Researcher: The patch this binder covers is on cytokinin riboside 5'-monophosphate phosphoribohydrolase from Rikenellaceae. It is made of two helices and the loops around them, with acidic, basic and greasy spots close together. These are the sequences I'm starting from.
Target: MIQKVTVYLGSAAGNSPEYADNAAELGRRLAQAGVEIIYGGASVGTMWTMASAAIEAGGKVTGVFPKNFKGKKESRDRRIEVRAQGLAEMVETPDLASRVAKMTELGQACIVLPGSWGTMHELFCWLLGRQLCEHSKPVFILNTDGYYDPLRELFATMASRGFMSETDAAIPCFCSTVGEIVEKVLNWE
Starting binder, 63 residues: MELEKYRMKATGELVLLGAEIVERKHSTHVALKIFDDDGEYLYTEYVLKTLFEGFLKMHFTKV

Predicted structure:
Amino acid sequence: MIQKVTVYLGSAAGNSPEYADNAAELGRRLAQAGVEIIYGGASVGTMWTMASAAIEAGGKVTGVFPKNFKGKKESRDRRIEVRAQGLAEMVETPDLASRVAKMTELGQACIVLPGSWGTMHELFCWLLGRQLCEHSKPVFILNTDGYYDPLRELFATMASRGFMSETDAAIPCFCSTVGEIVEKVLNWE
Amino acid sequence: MELEKYRMKATGELVLLGAEIVERKHSTHVALKIFDDDGEYLYTEYVLKTLFEGFLKMHFTKV
């Protein structure tokens, strides 16, 4: 049974409150089921909405945050990840690559909510580790309103054009609702 | 919507904040719209209403 789940999701909130609602529901349901949440450790966007909801529901939340996280300060949109406070545990890492590696190490599965380049970086690191048999941990993707339909199509294209196997293309499990993901996590053998 | 001047704690930068209540069937959010000090839109945070006061204090200081 899965006891620790890594969740990859955005430092942004998106263009509607729906993403925050899904993040809060996920955080609440995992906490209520006694599943520890591992996440990037930021106090902004859907990341914080999920973490806050989990903490409020009595769950354990562990953050993984890089030391001296300065790169985002110079980004065009001026959005930065702010280190969260009030978590059960915060694991500091020396850089972004080790942050991703640590999150893969700590979680027994990953759940991916809508996000951008950082979320994709994390997802692809997890998928590559699966493909290379470095781990066998499952991947669940929340496809809110078709947000990840283009990604699903890309994976199918990779397989159909011979760049990977059908087996590897089937590694990520695309789900439509938070409830579906939580059910799959709790029933995972 | 009225914009109020704040300072971002993380960067020290001045910003203008606008807030709007957004009702959903089973939740209420504050859409916190962030503008630079020239009034150009930057981004929006959707924060559950119950978390908004804490979120605002965590990240911003009123000027």
């Amino acid at each position: 049974m899965i006891q620790k789940v890594t969740v990859y999701l955005g430092s942004a909130a998106g263009n509607s409150p729906e993403y925050a609602d899904n993040a809060a529901e996920l955080g609440r349901r995992l906490a209520q089921a006694g599943v520890e949440i591992i996440y990037g450790g930021a106090s902004v966007g859907t990341m914080w909405t999920m973490a806050s909801a989990a903490i409020e529901a009595g769950g354990k939340v562990t953050g993984v945050f890089p030391k001296n996280f300065k790169g985002k300060k110079e980004s065009r949109d001026r959005r930065i990840e702010v280190r969260a406070q009030g978590l059960a545990e915060m694991v500091e890492t020396p850089d972004l690559a080790s942050r991703v590696a640590k999150m893969t190490e700590l979680g027994q599965a990953c759940i991916v909510l809508p996000g951008s380049w950082g979320t994709m970086h994390e997802l692809f690191c997890w998928l590559l580790g699966r493909q290379l048999c470095e781990h066998s941990k499952p991947v669940f993707i929340l496809n809110t309103d078709g947000y990840y339909d283009p990604l699903r199509e890309l994976f199918a294209t990779m397989a159909s054009r011979g760049f990977m196997s059908e087996t590897d293309a089937a590694i990520p499990c695309f789900c439509s609702t938070v409830g579906e993901i939580v059910e799959k996590v709790l029933n995972w053998e | 919507m009225e914009l109020e001047k704040y300072r971002m704690k993380a960067t020290g930068e001045l910003v203008l904040l606008g807030a709007e209540i957004v009702e959903r069937k089973h939740s209420t959010h504050v859409a916190l719209k962030i503008f630079d000090d020239d009034g150009e839109y930057l981004y929006t945070e959707y924060v559950l209403k119950t978390l908004f006061e804490g979120f605002l204090k965590m990240h911003f200081t009123k000027v």
What holds the two together?

Modeller: On the target's first helix, Pro17 and Asp21 meet binder Val22, Arg24, Ser27 and His29. On its second helix, Trp48 and Ser52 meet binder Met58 and Leu51. In the loops, target Arg78 pairs with binder Glu13, and binder Tyr46 covers the stretch from Ala13 to Pro17. No laboratory data stand behind this: structures and binding effects alike are computed.

Researcher: Tell me what Val22Met with Tyr46Lys does to predicted affinity. Val22, on a strand, packs against target Pro17. Tyr46, on another strand, packs across target Ala13 to Pro17 and hydrogen-bonds to the backbone of Asn15.

Modeller: Lowers it, by a large predicted margin, so the parent sequence stays. The model finds no reliable placement for either new side chain. Lysine has no aromatic ring to replace tyrosine's, which may matter here, but the pair isn't separated.

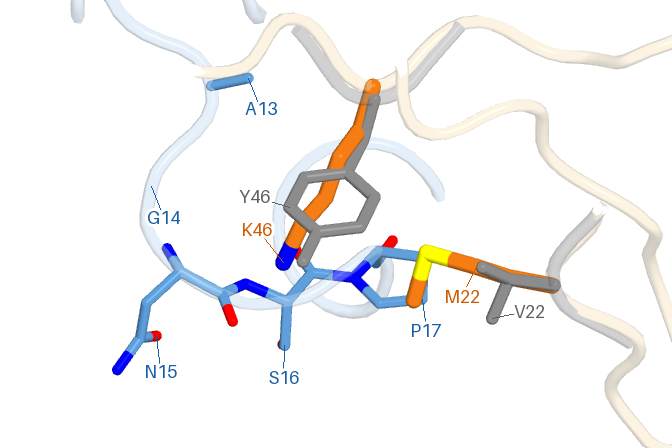
Val22Met and Tyr46Lys laid onto the earlier pose, with the old side chains gray, the new ones orange and target residues Ala13 to Pro17 blue. These views use one predicted model apiece and draw its polar contacts as dashes; the text follows the consensus of the predictions, so the two can differ.

Researcher: Would Ala10Asp plus His59Tyr hurt how the binder sticks to the target? Ala10 sits in a loop against target Ile80. His59, on the binder's helix, packs on target Ser43 and Val82 and hydrogen-bonds to the backbone of Ser43.

Modeller: Yes, it's predicted to hurt badly, and the parent sequence is kept. Neither new residue settles into a trustworthy position. Tyrosine is larger than histidine and may not fit the same space, though the aspartate could equally be at fault.

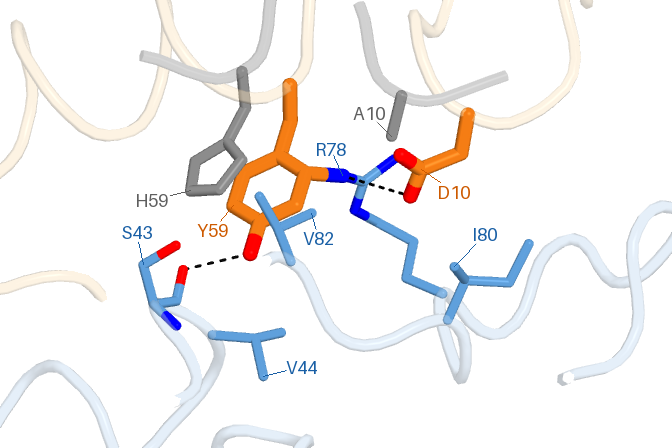
Ala10Asp and His59Tyr near target Ser43, Val44, Arg78, Ile80 and Val82.

Researcher: I'm planning to introduce Tyr46Met and Met58Thr. Tyr46 is the residue lying over target Ala13 to Pro17, and helical Met58 packs on target Trp48. What happens to binding?

Modeller: Binding decreases sharply, according to the prediction, and neither replacement is retained. The modelled interface is too uncertain to read new contacts from. Methionine is greasy but not aromatic, and threonine is shorter than methionine, so both sites probably lose packing surface.

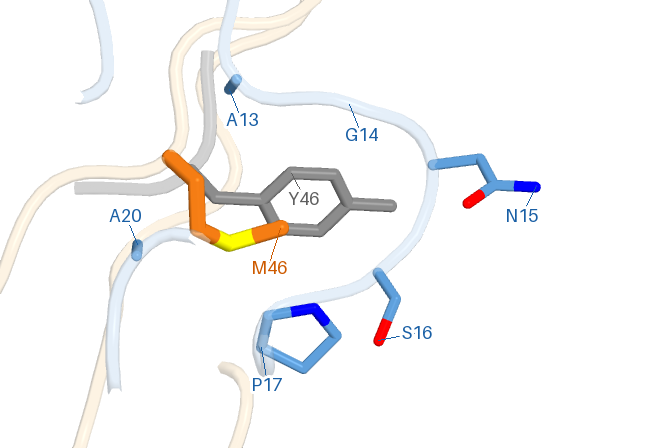
Tyr46Met beside target Ala13, Gly14, Asn15, Ser16, Pro17 and Ala20.

Researcher: Does Glu45Asp with Tyr46Glu impair predicted binding? Glu45 only grazes target Ser11, Ala13, Val44 and Gly45, while its neighbor Tyr46 has the broad contact already described.

Modeller: Yes, binding is expected to be heavily impaired, and the parent sequence is unchanged. Again, no dependable arrangement emerges for the new side chains. Glutamate swaps an aromatic ring for a charge, a plausible cause, but the change at 45 came along with it.

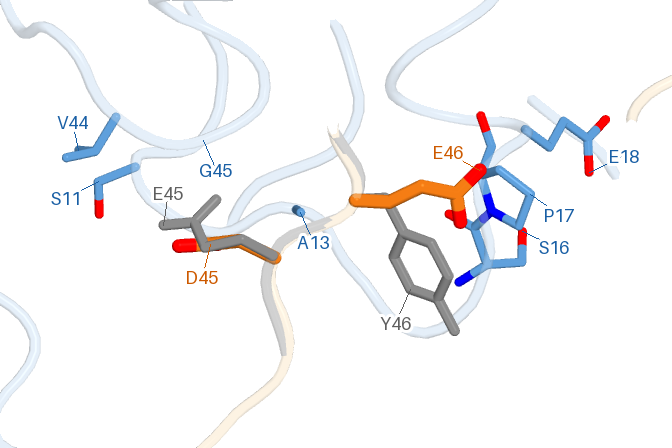
Glu45Asp and Tyr46Glu laid onto the earlier pose, near target Ser11, Ala13, Ser16, Pro17, Glu18, Val44 and Gly45.

Researcher: We're deciding which designs to keep. Should the Thr44Ile, Leu51Gln mutant bind the target worse than the parent sequence? Thr44 makes only slight contact with target Ala13 and Gly14, and helical Leu51 packs on target Ser52.

Modeller: No, it is predicted to bind better, so both replacements carry forward. Gln51 still packs on target Ser52 and adds a hydrogen bond to target Glu56; Ile44 touches as little as threonine did. Binder Tyr46 also gains packing on target Ala20 and a backbone hydrogen bond to target Thr49. Glutamine's polar amide, which leucine lacks, likely suits Glu56, but Ile44's share is unknown.

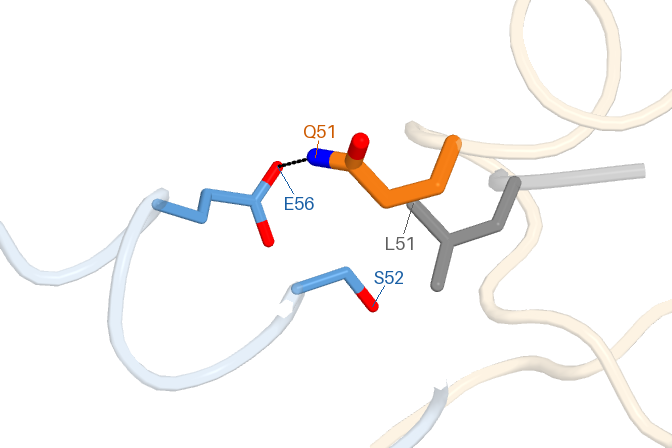
Leu51Gln beside target Ser52 and Glu56.

Researcher: Does Glu13Gln with Ser27Arg disrupt the predicted association? Glu13, on a strand, forms a salt bridge with target Arg78, and Ser27, in a loop, hydrogen-bonds to target Asp21.

Modeller: Yes, association is predicted to be severely disrupted, and the parent sequence holds. The model can't place either newcomer with confidence. Neutral glutamine cannot form a salt bridge with Arg78, which may explain part of the loss; arginine's effect isn't isolated.

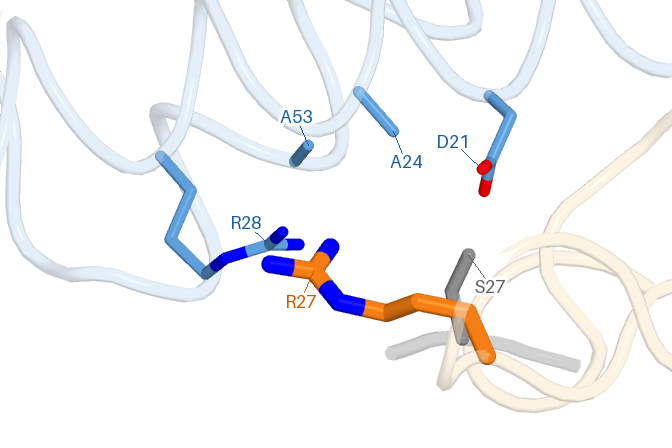
Ser27Arg laid onto the earlier pose, near target Asp21, Ala24, Arg28 and Ala53.

Researcher: Tell me what Glu13Arg and Thr50Ile do to predicted affinity. Glu13 has that salt bridge with target Arg78, and Thr50, on the helix, hydrogen-bonds to target Glu56.

Modeller: They lower it, plainly though not drastically, in the prediction; the mutant is dropped. Arg13 has only faint contact with target Arg76 and Asp77, and Ile50 packs on Glu56 without the hydrogen bond. A positive charge among the target's arginines is probably unwelcome, though Ile50 may contribute too.

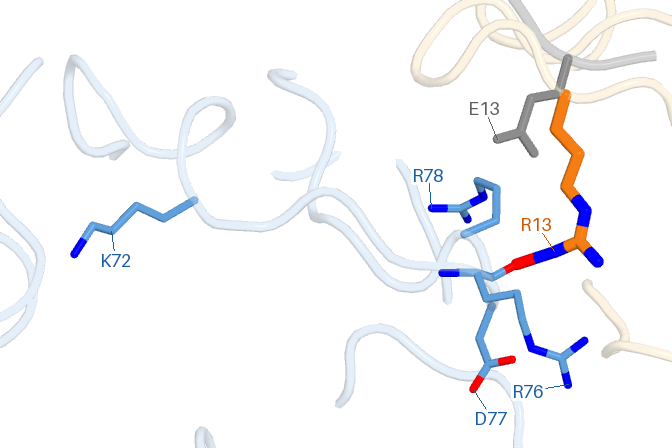
Glu13Arg near target Lys72, Arg76, Asp77 and Arg78.

Researcher: Would Tyr46Leu plus Thr50Ile hurt how this binder sticks to the target? In the current parent sequence, Tyr46 packs on target Ala13, Ser16, Pro17 and Ala20, with its backbone bonded to Thr49. Thr50 has its hydrogen bond to target Glu56.

Modeller: Yes, a large loss is predicted, so nothing changes in the parent sequence. No firm pose is found for either residue. Leucine is hydrophobic but lacks the aromatic ring, so greasiness alone may not be enough at 46; Ile50 remains a confounder.

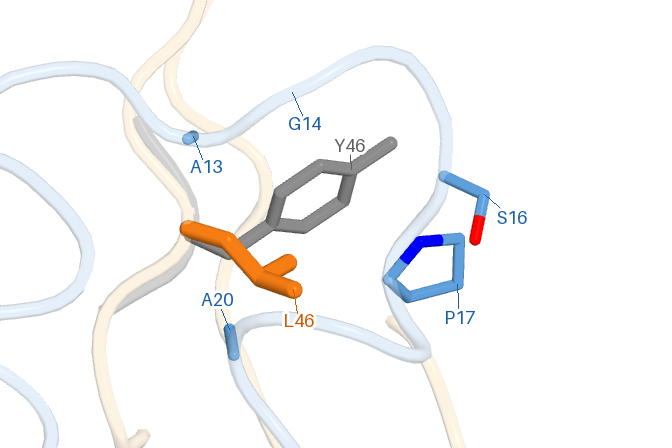
Tyr46Leu laid onto the earlier pose, near target Ala13, Gly14, Ser16, Pro17 and Ala20.

Researcher: I'm planning to introduce Arg24Ala and Gly54Phe. Arg24, in a loop, packs on target Pro17 and Asp21 and has a salt bridge with Asp21. Gly54, on the helix, has no steady contact. What happens to binding?

Modeller: Binding increases in the prediction, and both replacements join the parent sequence. Ala24 still packs on target Asp21, while Phe54 packs on target Trp48 and Gln85. Nearby, the backbones of binder Lys25 and His26 now hydrogen-bond to Asp21. Phenylalanine's new aromatic surface may outweigh the lost salt bridge, but the two aren't tested apart.

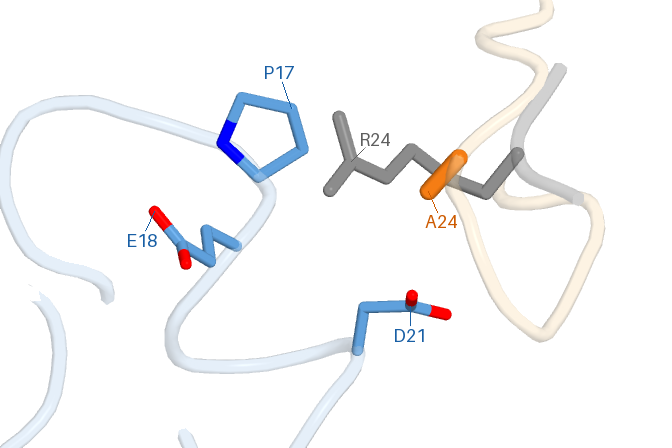
Arg24Ala near target Pro17, Glu18 and Asp21.

Researcher: Does Thr11Trp with Ala24Ile impair predicted binding? Thr11, in a loop, packs on target Ile80, and the new Ala24 packs on target Asp21.

Modeller: Yes, severe impairment is predicted, and the parent sequence keeps Thr11 and Ala24. Neither bulkier side chain gets a credible position. Tryptophan is far larger than threonine and may crowd the loop, but isoleucine could share the blame.

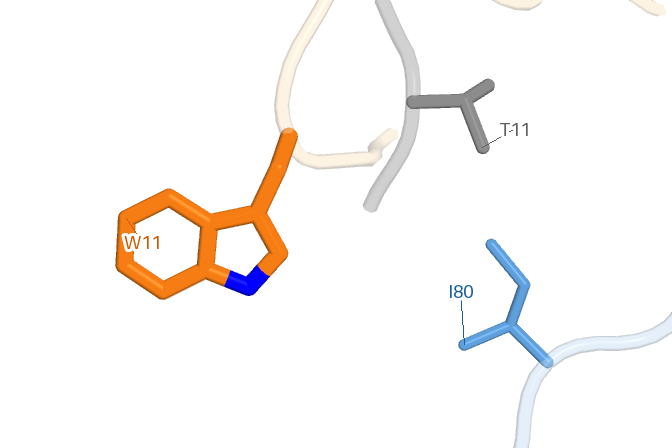
Thr11Trp laid onto the earlier pose, near target Ile80.

Researcher: For the keep-or-drop list, should the Glu45Gln, Tyr46Glu mutant bind worse than the parent sequence? Glu45 now hydrogen-bonds to the backbone of target Gly45 and has a salt bridge with target Arg79. Tyr46 has its packing on Ala13, Ser16, Pro17 and Ala20.

Modeller: Yes, worse than the parent sequence by prediction, so it isn't adopted. Gln45 keeps the bond to Gly45 but loses the salt bridge. Glu46 packs only on target Pro17 and Ala20, though its backbone still bonds to Thr49. Losing the aromatic ring probably costs contact, with the lost charge at 45 a second candidate.

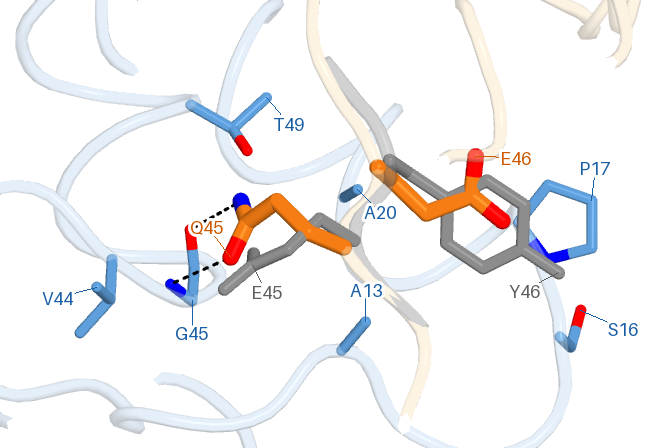
Glu45Gln and Tyr46Glu near target Ala13, Ser16, Pro17, Ala20, Val44, Gly45 and Thr49.

Researcher: Does Glu45His with Met58His disrupt the predicted association? Glu45 has the Gly45 and Arg79 contacts, and Met58 packs on target Ser43, Trp48 and Gln85.

Modeller: Yes, association is predicted to be disrupted, and the parent sequence remains. His45 just packs on target Val44. His58 hydrogen-bonds to target Ser43 and the backbone of Arg83, but no longer packs on Trp48. Trading greasy surface for polarity at 58 may be a poor exchange, though the losses at 45 are mixed in.

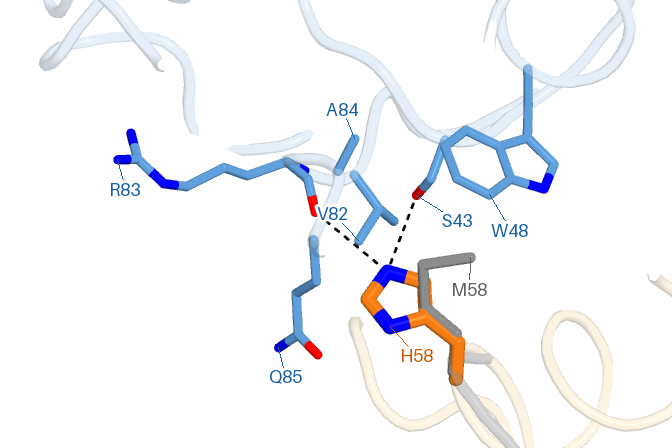
Met58His near target Ser43, Trp48, Val82, Arg83, Ala84 and Gln85.

Researcher: Tell me what Glu45Gln and Thr50Asp do to predicted affinity. Glu45 has the same contacts as before, and Thr50 its hydrogen bond to target Glu56.

Modeller: They lower it, the model predicts, and neither is kept. Gln45 retains the Gly45 bond without the salt bridge to Arg79, and Asp50 ends up close to Glu56. Two negative charges there should repel, a likely but unisolated cause.

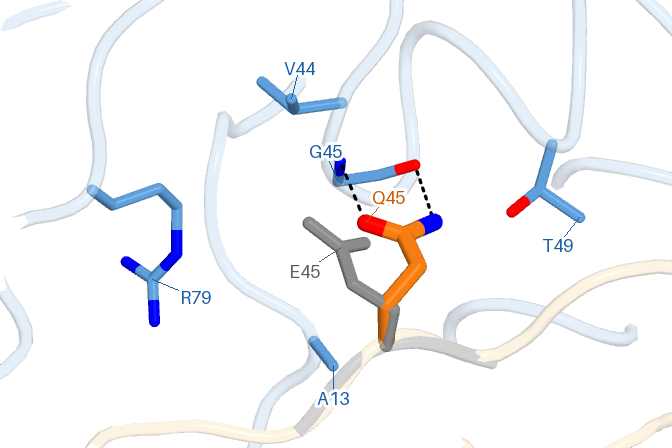
Glu45Gln near target Ala13, Val44, Gly45, Thr49 and Arg79.

Researcher: Would Tyr41Phe plus Ile44Met hurt how the binder sticks to the target? Tyr41, in a loop, has no steady contact, and Ile44 offers only a backbone hydrogen bond to target Arg79.

Modeller: No, likely no real effect is predicted; the parent sequence stays as it is. Phe41 still makes no steady contact, and Met44 keeps the backbone bond. Elsewhere the model loses some contacts, including the Glu13 salt bridge with Arg78, and the contacts don't explain why that costs nothing.

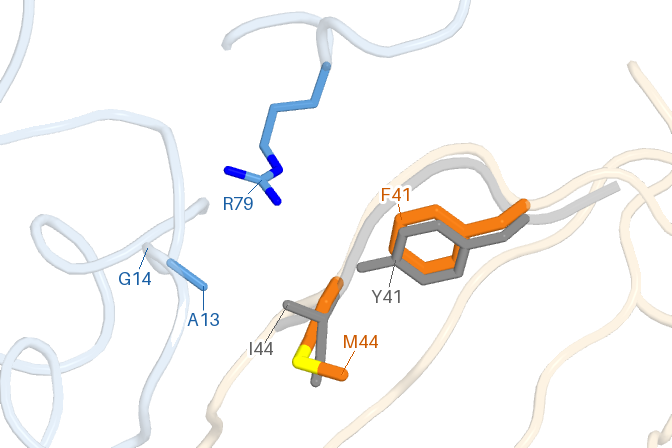
Tyr41Phe and Ile44Met near target Ala13, Gly14 and Arg79.

Researcher: I'm planning to introduce Ala10Glu and His29Leu. Ala10 brushes target Ile80 and Val82, and His29, on a strand, packs on target Ala20 and Asp21 and hydrogen-bonds to Asp21. What happens to binding?

Modeller: Binding increases, the prediction says, and both replacements are carried forward. Glu10 now packs on Ile80 and Val82. Leu29 packs on Asp21 without a hydrogen bond, while binder Ser27 gains one to the same residue. Glutamate's longer side chain probably covers more of the loop than alanine, but leucine's part can't be separated.

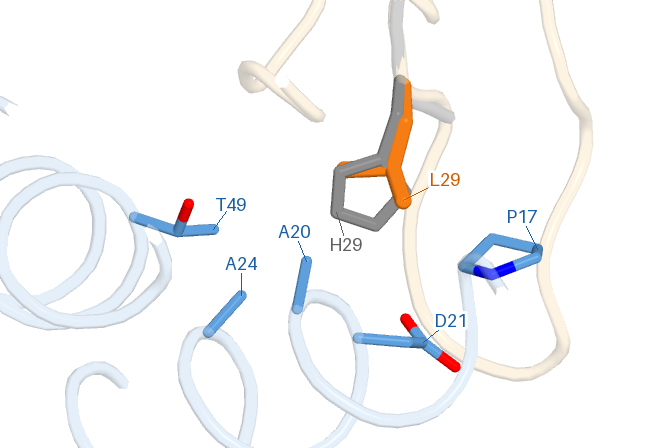
His29Leu near target Pro17, Ala20, Asp21, Ala24 and Thr49.

Researcher: Does Phe55Leu with Met58Gln impair predicted binding? Both sit on the helix: Phe55 packs on target Trp48, and Met58 on Ser43, Trp48 and Gln85.

Modeller: Yes, binding is predicted to be impaired, so the parent sequence stands. Leu55 still packs on Trp48. Gln58 hydrogen-bonds to Ser43 and the backbone of Arg83 but gives up its packing. Less hydrophobic and aromatic surface around Trp48 is the likely reason, with the two contributions unresolved.

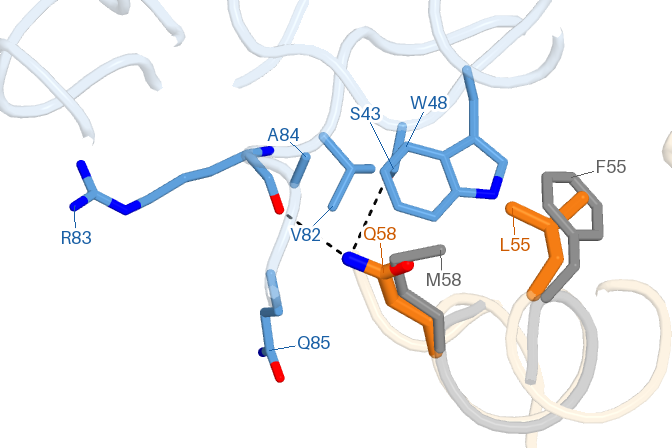
Phe55Leu and Met58Gln near target Ser43, Trp48, Val82, Arg83, Ala84 and Gln85.

Researcher: Which design comes out on top?

Modeller: The parent sequence as it now stands, with Ala10Glu, Arg24Ala, His29Leu, Thr44Ile, Leu51Gln and Gly54Phe. It is predicted to be far better than the start, with a confidently modelled interface.
Final binder: MELEKYRMKETGELVLLGAEIVEAKHSTLVALKIFDDDGEYLYIEYVLKTQFEFFLKMHFTKV

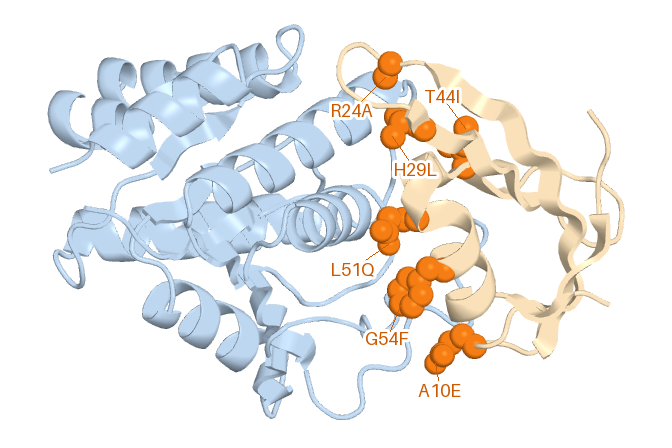
The whole final complex, target pale blue and binder pale orange, with the side chains that differ from the start as orange spheres.

Researcher: So what does this target want from a binder?

Modeller: The predictions favor an aromatic residue at 46, over target Ala13, Ser16, Pro17 and Ala20: lysine, methionine, leucine and glutamate all fare worse there, though always alongside a second change. Around target Trp48 they favor greasy surface, from Phe54, Phe55 and Met58; threonine, histidine and glutamine at 58 all come in losing pairs. Facing target Arg78, keep a negative charge at 13, since glutamine and arginine both sit in losing pairs. Glu45 also looks worth keeping, as aspartate, glutamine and histidine never help in the combinations tried.

Near target Glu56, polar, uncharged side chains such as Thr50 and Gln51 look best, and an acid at 50 is a risk. Around target Asp21, a small Ala24 with Ser27 and nearby backbone hydrogen bonds appears sufficient. At 10, the longer glutamate appears in a winning pair and aspartate in a losing one, but their partners differ, so that lesson is tentative. Avoid trading the packing at 46 or 58 for polarity, and be wary of great bulk at 11.